A tyrosine sits at the end of a strand in an acyl-CoA thioester hydrolase from Bacillales, near a helix that carries both charged and nonpolar side chains. This patch is the target for a 68-residue minibinder. Every structure and outcome here is computed, and none has been checked by experiment.

The target sequence is: MRLPAYITDFDKWKNGFTFSSEVRVRFSETDAFGHVNNKNALVYFEDARLEYFSSLGLMQKWADADFETMIVAADLQCDYVRQIKFNEQLRVYVKVEKLGSSSLDLHYLVLNQDQEVCLTGRGAIVQIGKESGKAVPWNEEMRQALKGEMVCS

The starting binder is: SRFTREELYALGFRIAEDFRRRNGRYPQSAFIRADGRSLRLRRQPDGSVILTYRDRDGNTSRVRLVPR

A model of the two together, with the target as the first chain:
Amino acid sequence: MRLPAYITDFDKWKNGFTFSSEVRVRFSETDAFGHVNNKNALVYFEDARLEYFSSLGLMQKWADADFETMIVAADLQCDYVRQIKFNEQLRVYVKVEKLGSSSLDLHYLVLNQDQEVCLTGRGAIVQIGKESGKAVPWNEEMRQALKGEMVCS
Amino acid sequence: SRFTREELYALGFRIAEDFRRRNGRYPQSAFIRADGRSLRLRRQPDGSVILTYRDRDGNTSRVRLVPR
Repeated sequence: MRLPAYITDFDKWKNGFTFSSEVRVRFSETDAFGHVNNKNALVYFEDARLEYFSSLGLMQKWADADFETMIVAADLQCDYVRQIKFNEQLRVYVKVEKLGSSSLDLHYLVLNQDQEVCLTGRGAIVQIGKESGKAVPWNEEMRQALKGEMVCS
Repeated sequence: SRFTREELYALGFRIAEDFRRRNGRYPQSAFIRADGRSLRLRRQPDGSVILTYRDRDGNTSRVRLVPR
């Protein structure tokens, strides 16, 4: 597999993941021939991202309509390595690779039941004020959660 | 037969439109790579998006998405 630019050392990069979620590829997600041709990495990444931020206690804040900030996706990179088929069991890994003052870079890895790489990806997330539309720095609680303080607990 | 030109364009179109529905605008950029082929999406100053397909030999083609 040729490495995308955001991955320098695959084994080191892979070993840095600690959060994952499971996905079973359902028949309704396939075409008439059982192939996942129209499912895109965006959906797998978004669902895993939501579960990841929920595990950090952050989605409860952003899901509150009265909370003053929200997160938005700024970009996406995706490398399709292996086709995903009906009835495969996927594990979607998510980590913060880089944390800025009001942004972060998420990296993603998708493995199938045979531990084969199906997808890799990354995307920038930015916190913005709901009324201002401008970037808002992470507060200290958020910063500690995003730095992986949860790994020890 | 995976990720033909047509499949990558369709995937890129779906990604761009799903992002627009969720965020009110096309993404600033996106890059999809599969089987030595790639699709790059870049938002233009006028709010439209250029999708650039590149095959294994480096030949390119383009599609423009216009919002509204």

The binder's first strand pairs with the target's strand from Leu76 to Tyr80, the tyrosine in question, while its first helix lies against the target's Asn38, Leu42 and Glu46. Each mutant is compared with the working design, the best one so far. Changes are always in the binder.

What do Arg14Glu and Phe31Ile do together? Arg14, in the helix, hydrogen-bonds to the backbone of the target's Asn38, while Phe31 pairs with target Leu76 and Cys78 and rests on Gln77. The mutant ranks higher and becomes the working design. Ile31 keeps the same contacts, Glu14 only grazes target Asn37 and Lys39, and binder Leu11 gains packing on Lys39. Isoleucine suits a strand, and an acid may be a better neighbor for a lysine, but the two effects cannot be separated.

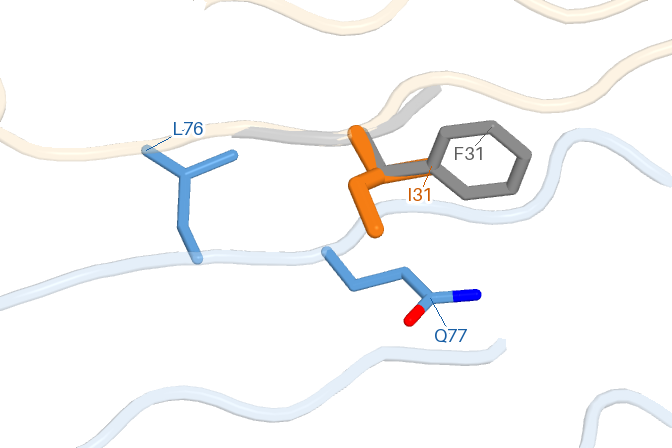
Phe31Ile beside target Leu76 and Gln77, with the old side chain in gray, the new one in orange and target residues in blue. Only one of the repeated predictions is pictured each time, with dashes for its possible hydrogen bonds; the discussion ignores those that don't recur across predictions.

How does Leu11Gln fare? This helix leucine packs against the target's Asn38, Lys39 and Tyr80. Predicted binding is weaker. Glutamine hydrogen-bonds to Asn38 but leaves the other two residues, suggesting that polar bonds here do not make up for lost nonpolar packing.

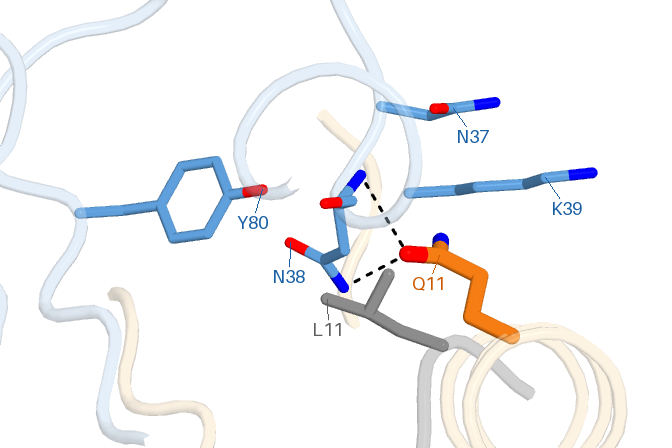
Leu11Gln with target Asn38, Lys39 and Tyr80.

What about Ala30Phe, on the pairing strand, where alanine touches the target's Leu76? The calculation disfavors it. The ring packs on the same leucine and finds no new partner, so it may be more bulk than this spot comfortably takes.

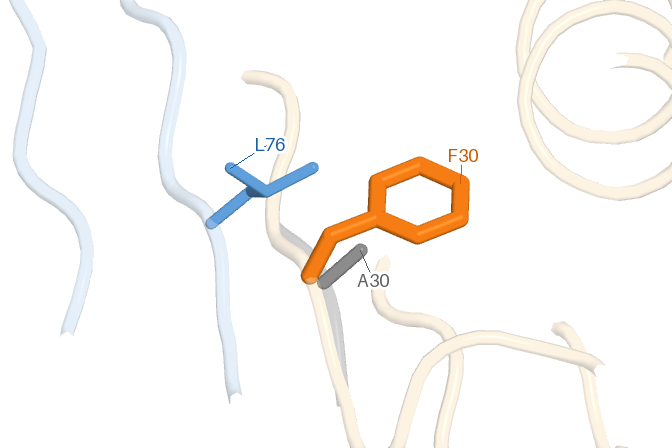
Ala30Phe next to target Leu76.

What does one extra methylene do in Asn23Gln? The helix asparagine has no steady contact with the target. This mutant ranks far higher and is carried forward. Gln23 packs on target Val72 and Ala73 and hydrogen-bonds to the Ala73 backbone. The longer side chain probably puts the same amide within reach of a partner.

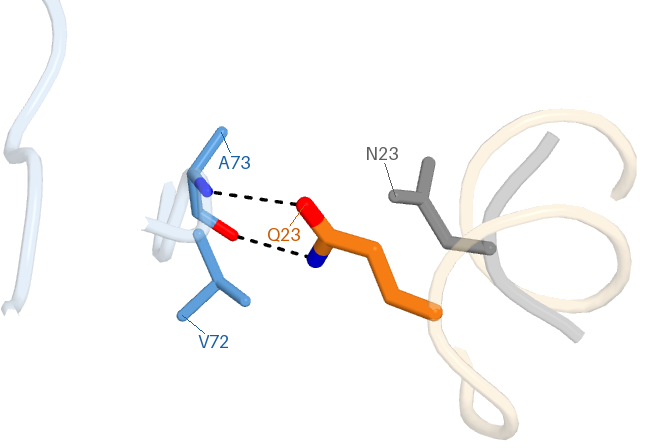
Asn23Gln with target Val72 and Ala73.

How do Glu14Asp, Ile31Asn and Arg33Trp combine? Glu14 brushes target Lys39, and Ile31 pairs with the target strand. Arg33 pairs with Cys78 and Tyr80, packs on Pro4 and Asp79, and forms a salt bridge with Asp79, though it lies near the target's like-charged Arg2. The mutant underperforms badly in silico, with no reliable placement on the target. Asparagine is a poor strand former and tryptophan cannot make the salt bridge, but no single change can be blamed.

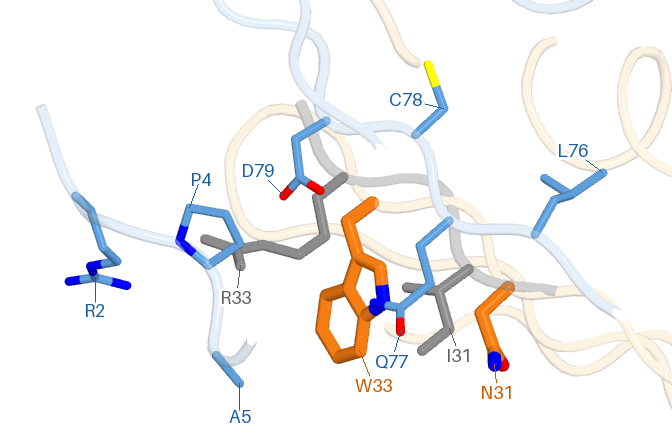
Arg33Trp and Ile31Asn with target Pro4 and the strand from Leu76 to Asp79.

What comes of Leu11Met with Ala30Gly? Leu11 spans target Asn38, Lys39 and Tyr80, and Ala30 meets Leu76. The pair is expected to reduce affinity. Methionine misses Lys39, glycine hardly reaches Leu76, and binder Arg33 loses its packing on Pro4 and Asp79. Thinner packing or a more flexible strand could be responsible.

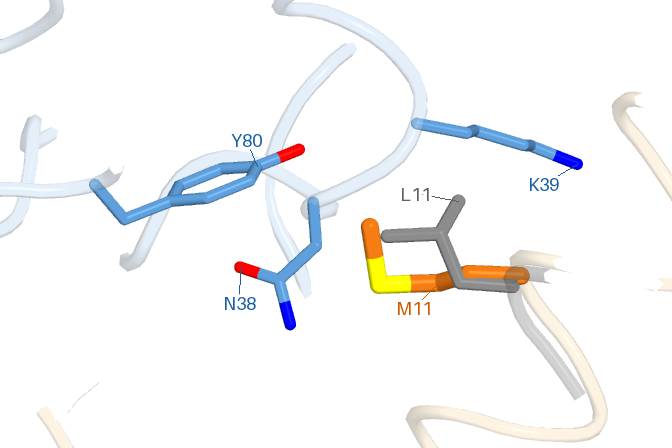
Leu11Met with target Asn38, Lys39 and Tyr80.

What happens with Phe3Tyr, Arg22Val and Ala34Met? Phe3, in a loop, packs on target Asn38 and Tyr80, Arg22 forms a salt bridge from the helix to Glu46, and Ala34 just reaches Tyr80. Predicted binding is much weaker. Met34 now packs on Asn38 and Tyr80, but neither Tyr3 nor Val22 holds a steady contact. The methionine may displace the ring at position 3, while valine cannot replace the charge pair.

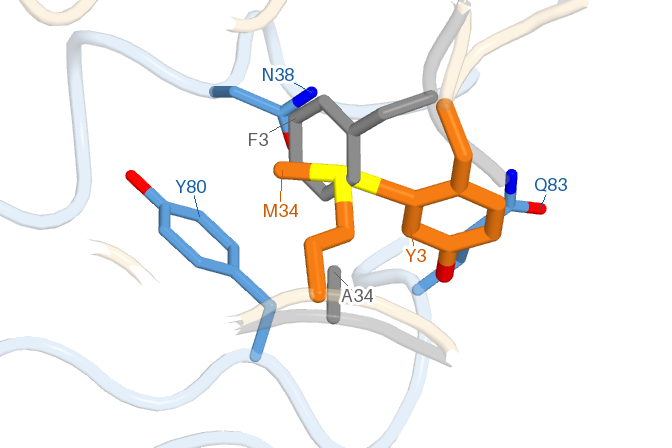
Ala34Met and Phe3Tyr near target Asn38, Tyr80 and Gln83.

How does Leu11Lys behave in the leucine's place among target Asn38, Lys39 and Tyr80? It ranks far lower. Lysine keeps only the contact with Asn38. Like glutamine it gives up nonpolar packing, and a positive charge near Lys39 plausibly adds to the cost.

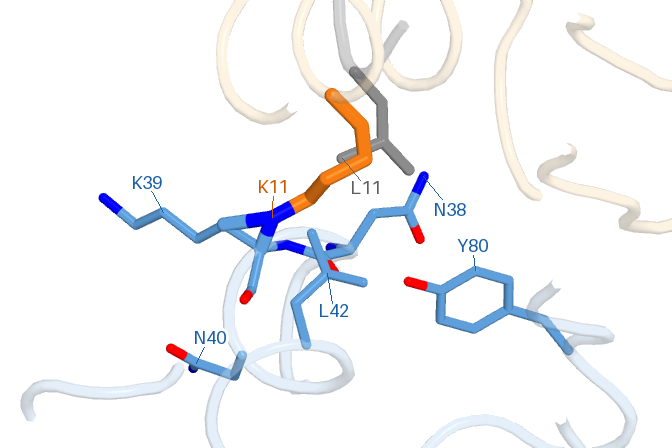
Leu11Lys with target Asn38, Lys39, Leu42 and Tyr80.

What if the strand takes Ile31Phe, Ile32Asp and Arg33Leu? Ile31 and Arg33 pair with the target's backbone, Arg33 also engages Asp79, and Ile32 packs on Tyr80. The calculation strongly disfavors the mutant and finds no convincing bound arrangement. Phe31 was compatible with pairing in the starting design, so suspicion falls on the acid placed by Tyr80 and on the missing arginine.

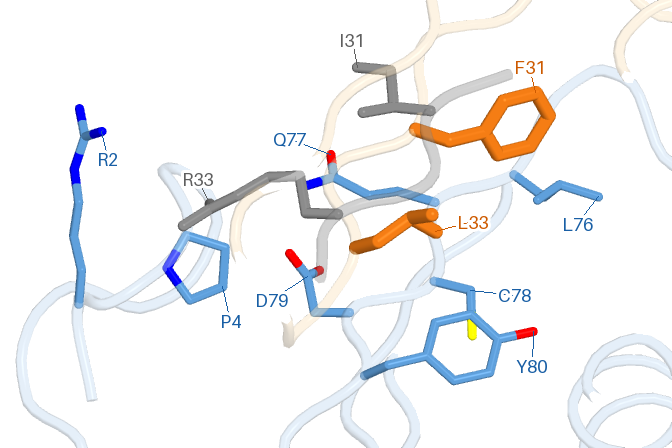
Arg33Leu and Ile31Phe, laid onto the earlier design's pose, with target Pro4 and Leu76 to Tyr80.

And Arg33Leu alone, replacing the side chain that meets target Pro4 and Asp79? It too ranks far lower, again without a dependable pose. Leucine could in principle make the same backbone bonds, so the arginine side chain seems to matter, perhaps by fixing the strand's register through Asp79. That would also fit the mutant carrying tryptophan here.

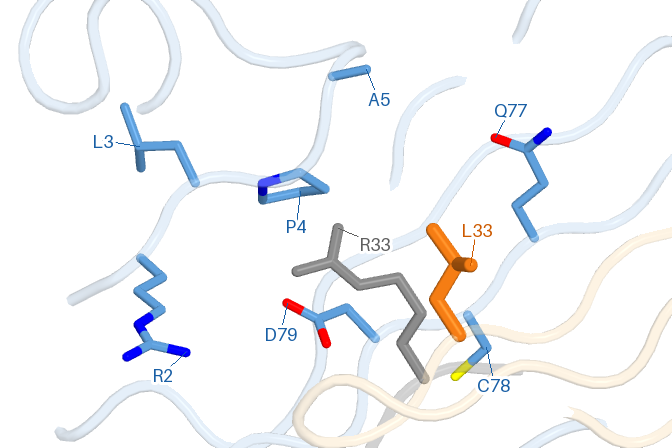
Arg33Leu with target Arg2, Pro4 and Asp79.

What follows from Ile15Val, Asp18Phe and Arg25Phe? Ile15 packs on the target's Leu42, whereas Asp18 in the helix and Arg25 in the following loop have no steady target partners. The mutant outperforms the working design in silico and replaces it. Val15 keeps Leu42, Phe18 covers Leu42, Val43 and Glu46, and Phe25 reaches Val72. Burying more nonpolar surface is the likely benefit, though the credit belongs to the set.

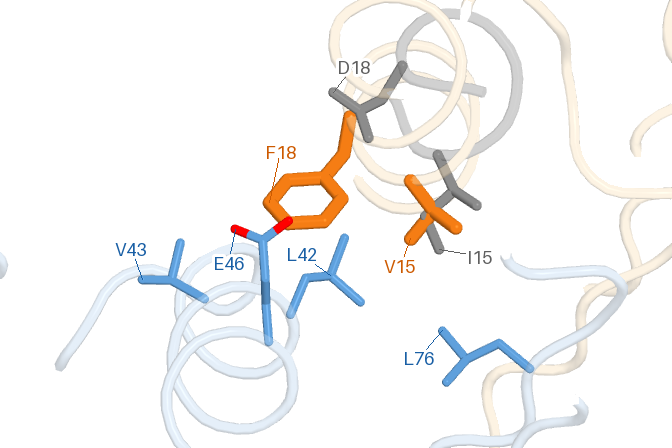
Ile15Val and Asp18Phe with target Leu42, Val43 and Glu46.

Where do Arg20Ile, Ala30Val and Tyr53Phe lead? Ala30 now only skims target Leu76, and neither Arg20 in the helix nor Tyr53 in the third strand has a steady target contact. The set is expected to reduce affinity sharply. The new side chains add no contacts, but the binder shifts, with Phe3 and Leu11 both losing the target's Tyr80. The cause may lie within the binder's own fold.

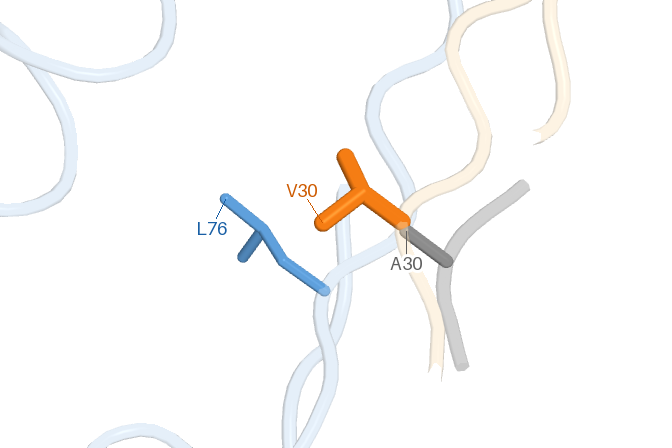
Ala30Val beside target Leu76.

How about Gln28Arg, Ala30Val and Gly47Arg? Gln28, in a loop, makes a backbone hydrogen bond with target Ala74, Ala30 lightly touches Leu76, and Gly47 lies off the interface. The ranking is about the same, so the working design stays. Arg28 keeps the backbone bond and adds a salt bridge to target Asp75, Val30 packs on Leu76, and Arg47 finds no partner. Extra contacts evidently need not bring a net gain.

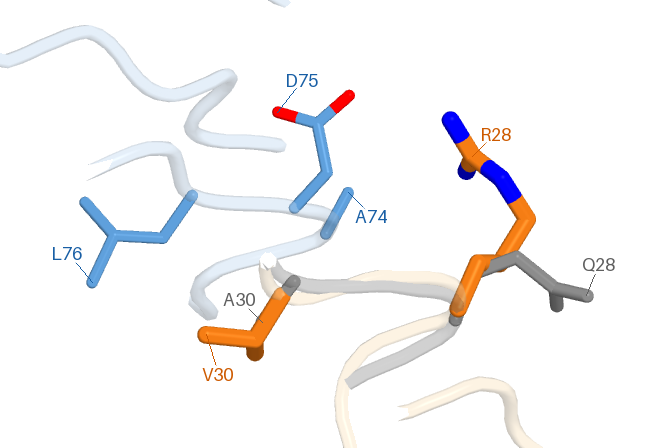
Gln28Arg and Ala30Val with target Ala74, Asp75 and Leu76.

What does Arg20Ile do alongside Gln28Arg? Of the old residues, only Gln28 steadily engages the target, at Ala74. Predicted binding is far weaker. The Ala74 bond survives and binder Ile31 loses its packing on Gln77, which hardly explains so large a drop. Both mutants containing Ile20 fare badly, hinting that Arg20 supports the binder's shape.

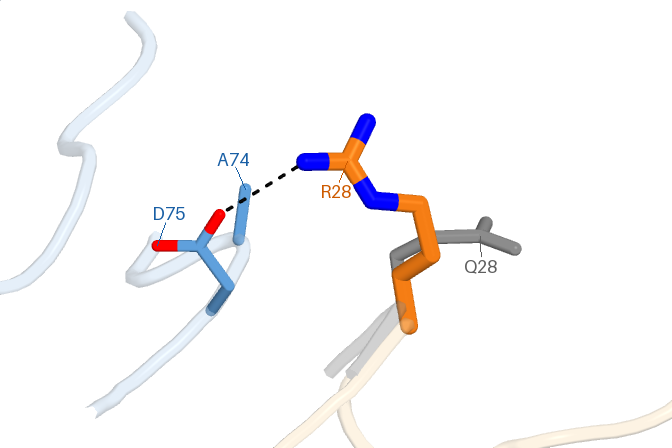
Gln28Arg near target Ala74 and Asp75.

What is the effect of Arg21Glu, Gln28Arg and Val66Pro? Gln28 bonds to target Ala74, while Arg21 in the helix and Val66 in the tail make no lasting contact. The calculation shows no clear preference. Glu21 and Pro66 stay off the target, and Arg28 keeps the Ala74 bond, as one would expect of a backbone interaction.

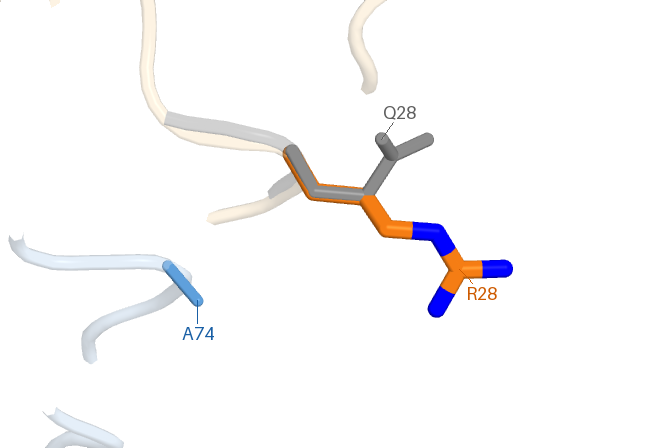
Gln28Arg beside target Ala74.

What about pairing Gln28Arg, at that same Ala74 contact, with Thr60Val, away from the interface on the fourth strand? The mutant performs about equally in silico. The backbone bond persists and Val60 gains no partner. With Arg28 tolerated in several settings, Ile20 looks the likelier cause of the earlier drop.

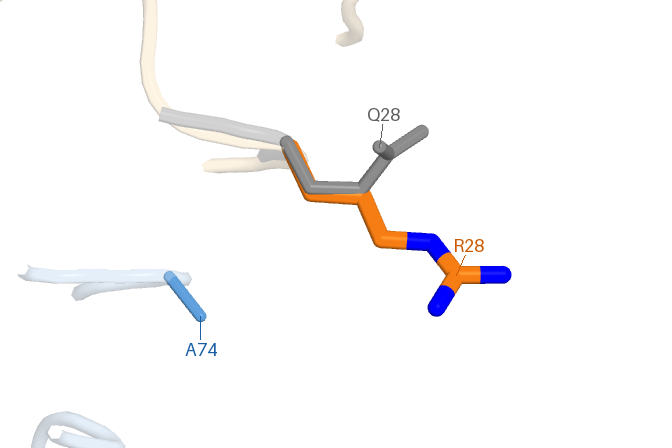
Gln28Arg and the target's Ala74.

How do Arg21Glu and Arg37Gln, in the helix and second strand, compare when neither arginine steadily touches the target? Predicted binding is essentially unchanged, and the changes are not kept. Neither replacement engages the target, so these charges appear to matter little.

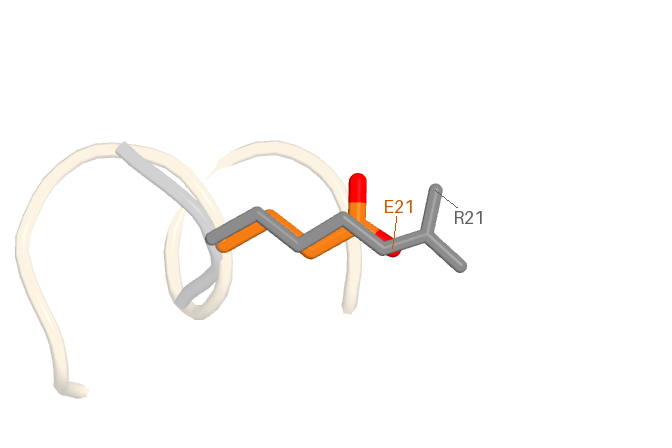
Arg21Glu, with no target residue close enough to be drawn.

The best design overall carries Arg14Glu, Ile15Val, Asp18Phe, Asn23Gln, Arg25Phe and Phe31Ile. It ranks far above the start, and its interface is predicted with confidence.

Its sequence is: SRFTREELYALGFEVAEFFRRRQGFYPQSAIIRADGRSLRLRRQPDGSVILTYRDRDGNTSRVRLVPR

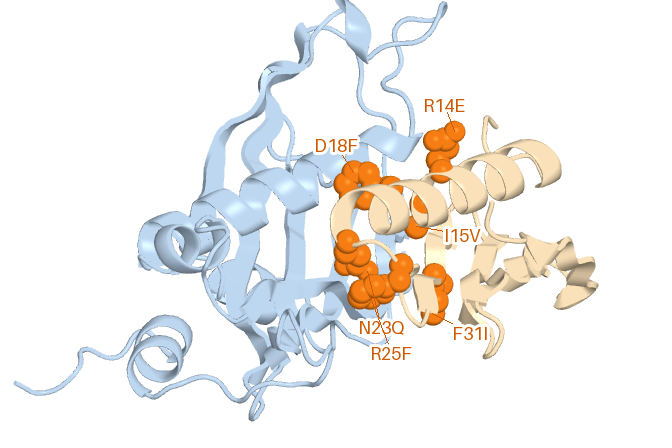
The final complex, with the target in pale blue, the binder in pale orange and side chains that differ from the start as orange spheres.

The predictions favor a binder that pairs its backbone with the target from Ala74 to Tyr80, using positions 28, 29, 31 and 33. Position 33 wants arginine beside target Asp79, although the final model shows packing there without a steady salt bridge. Position 31 suits a strand-forming residue such as isoleucine, and position 30 a modest one such as alanine or valine. Around the target's Tyr80, the favored design keeps nonpolar Phe3, Leu11, Ile32 and Ala34.

Along the helix, the models favor glutamine at 23 to reach the target's Ala73 backbone, and they retain Arg22 opposite Glu46 and Phe19 against Ala73 and Leu76. Phe18 and Phe25, introduced together with Val15, cover the target's Leu42, Val43 and Val72. The calculations argue against polar or positive side chains at 11, a large ring at 30, nonpolar replacements for Arg33 and, less directly, isoleucine at 20, even though that position has no steady contact with the target.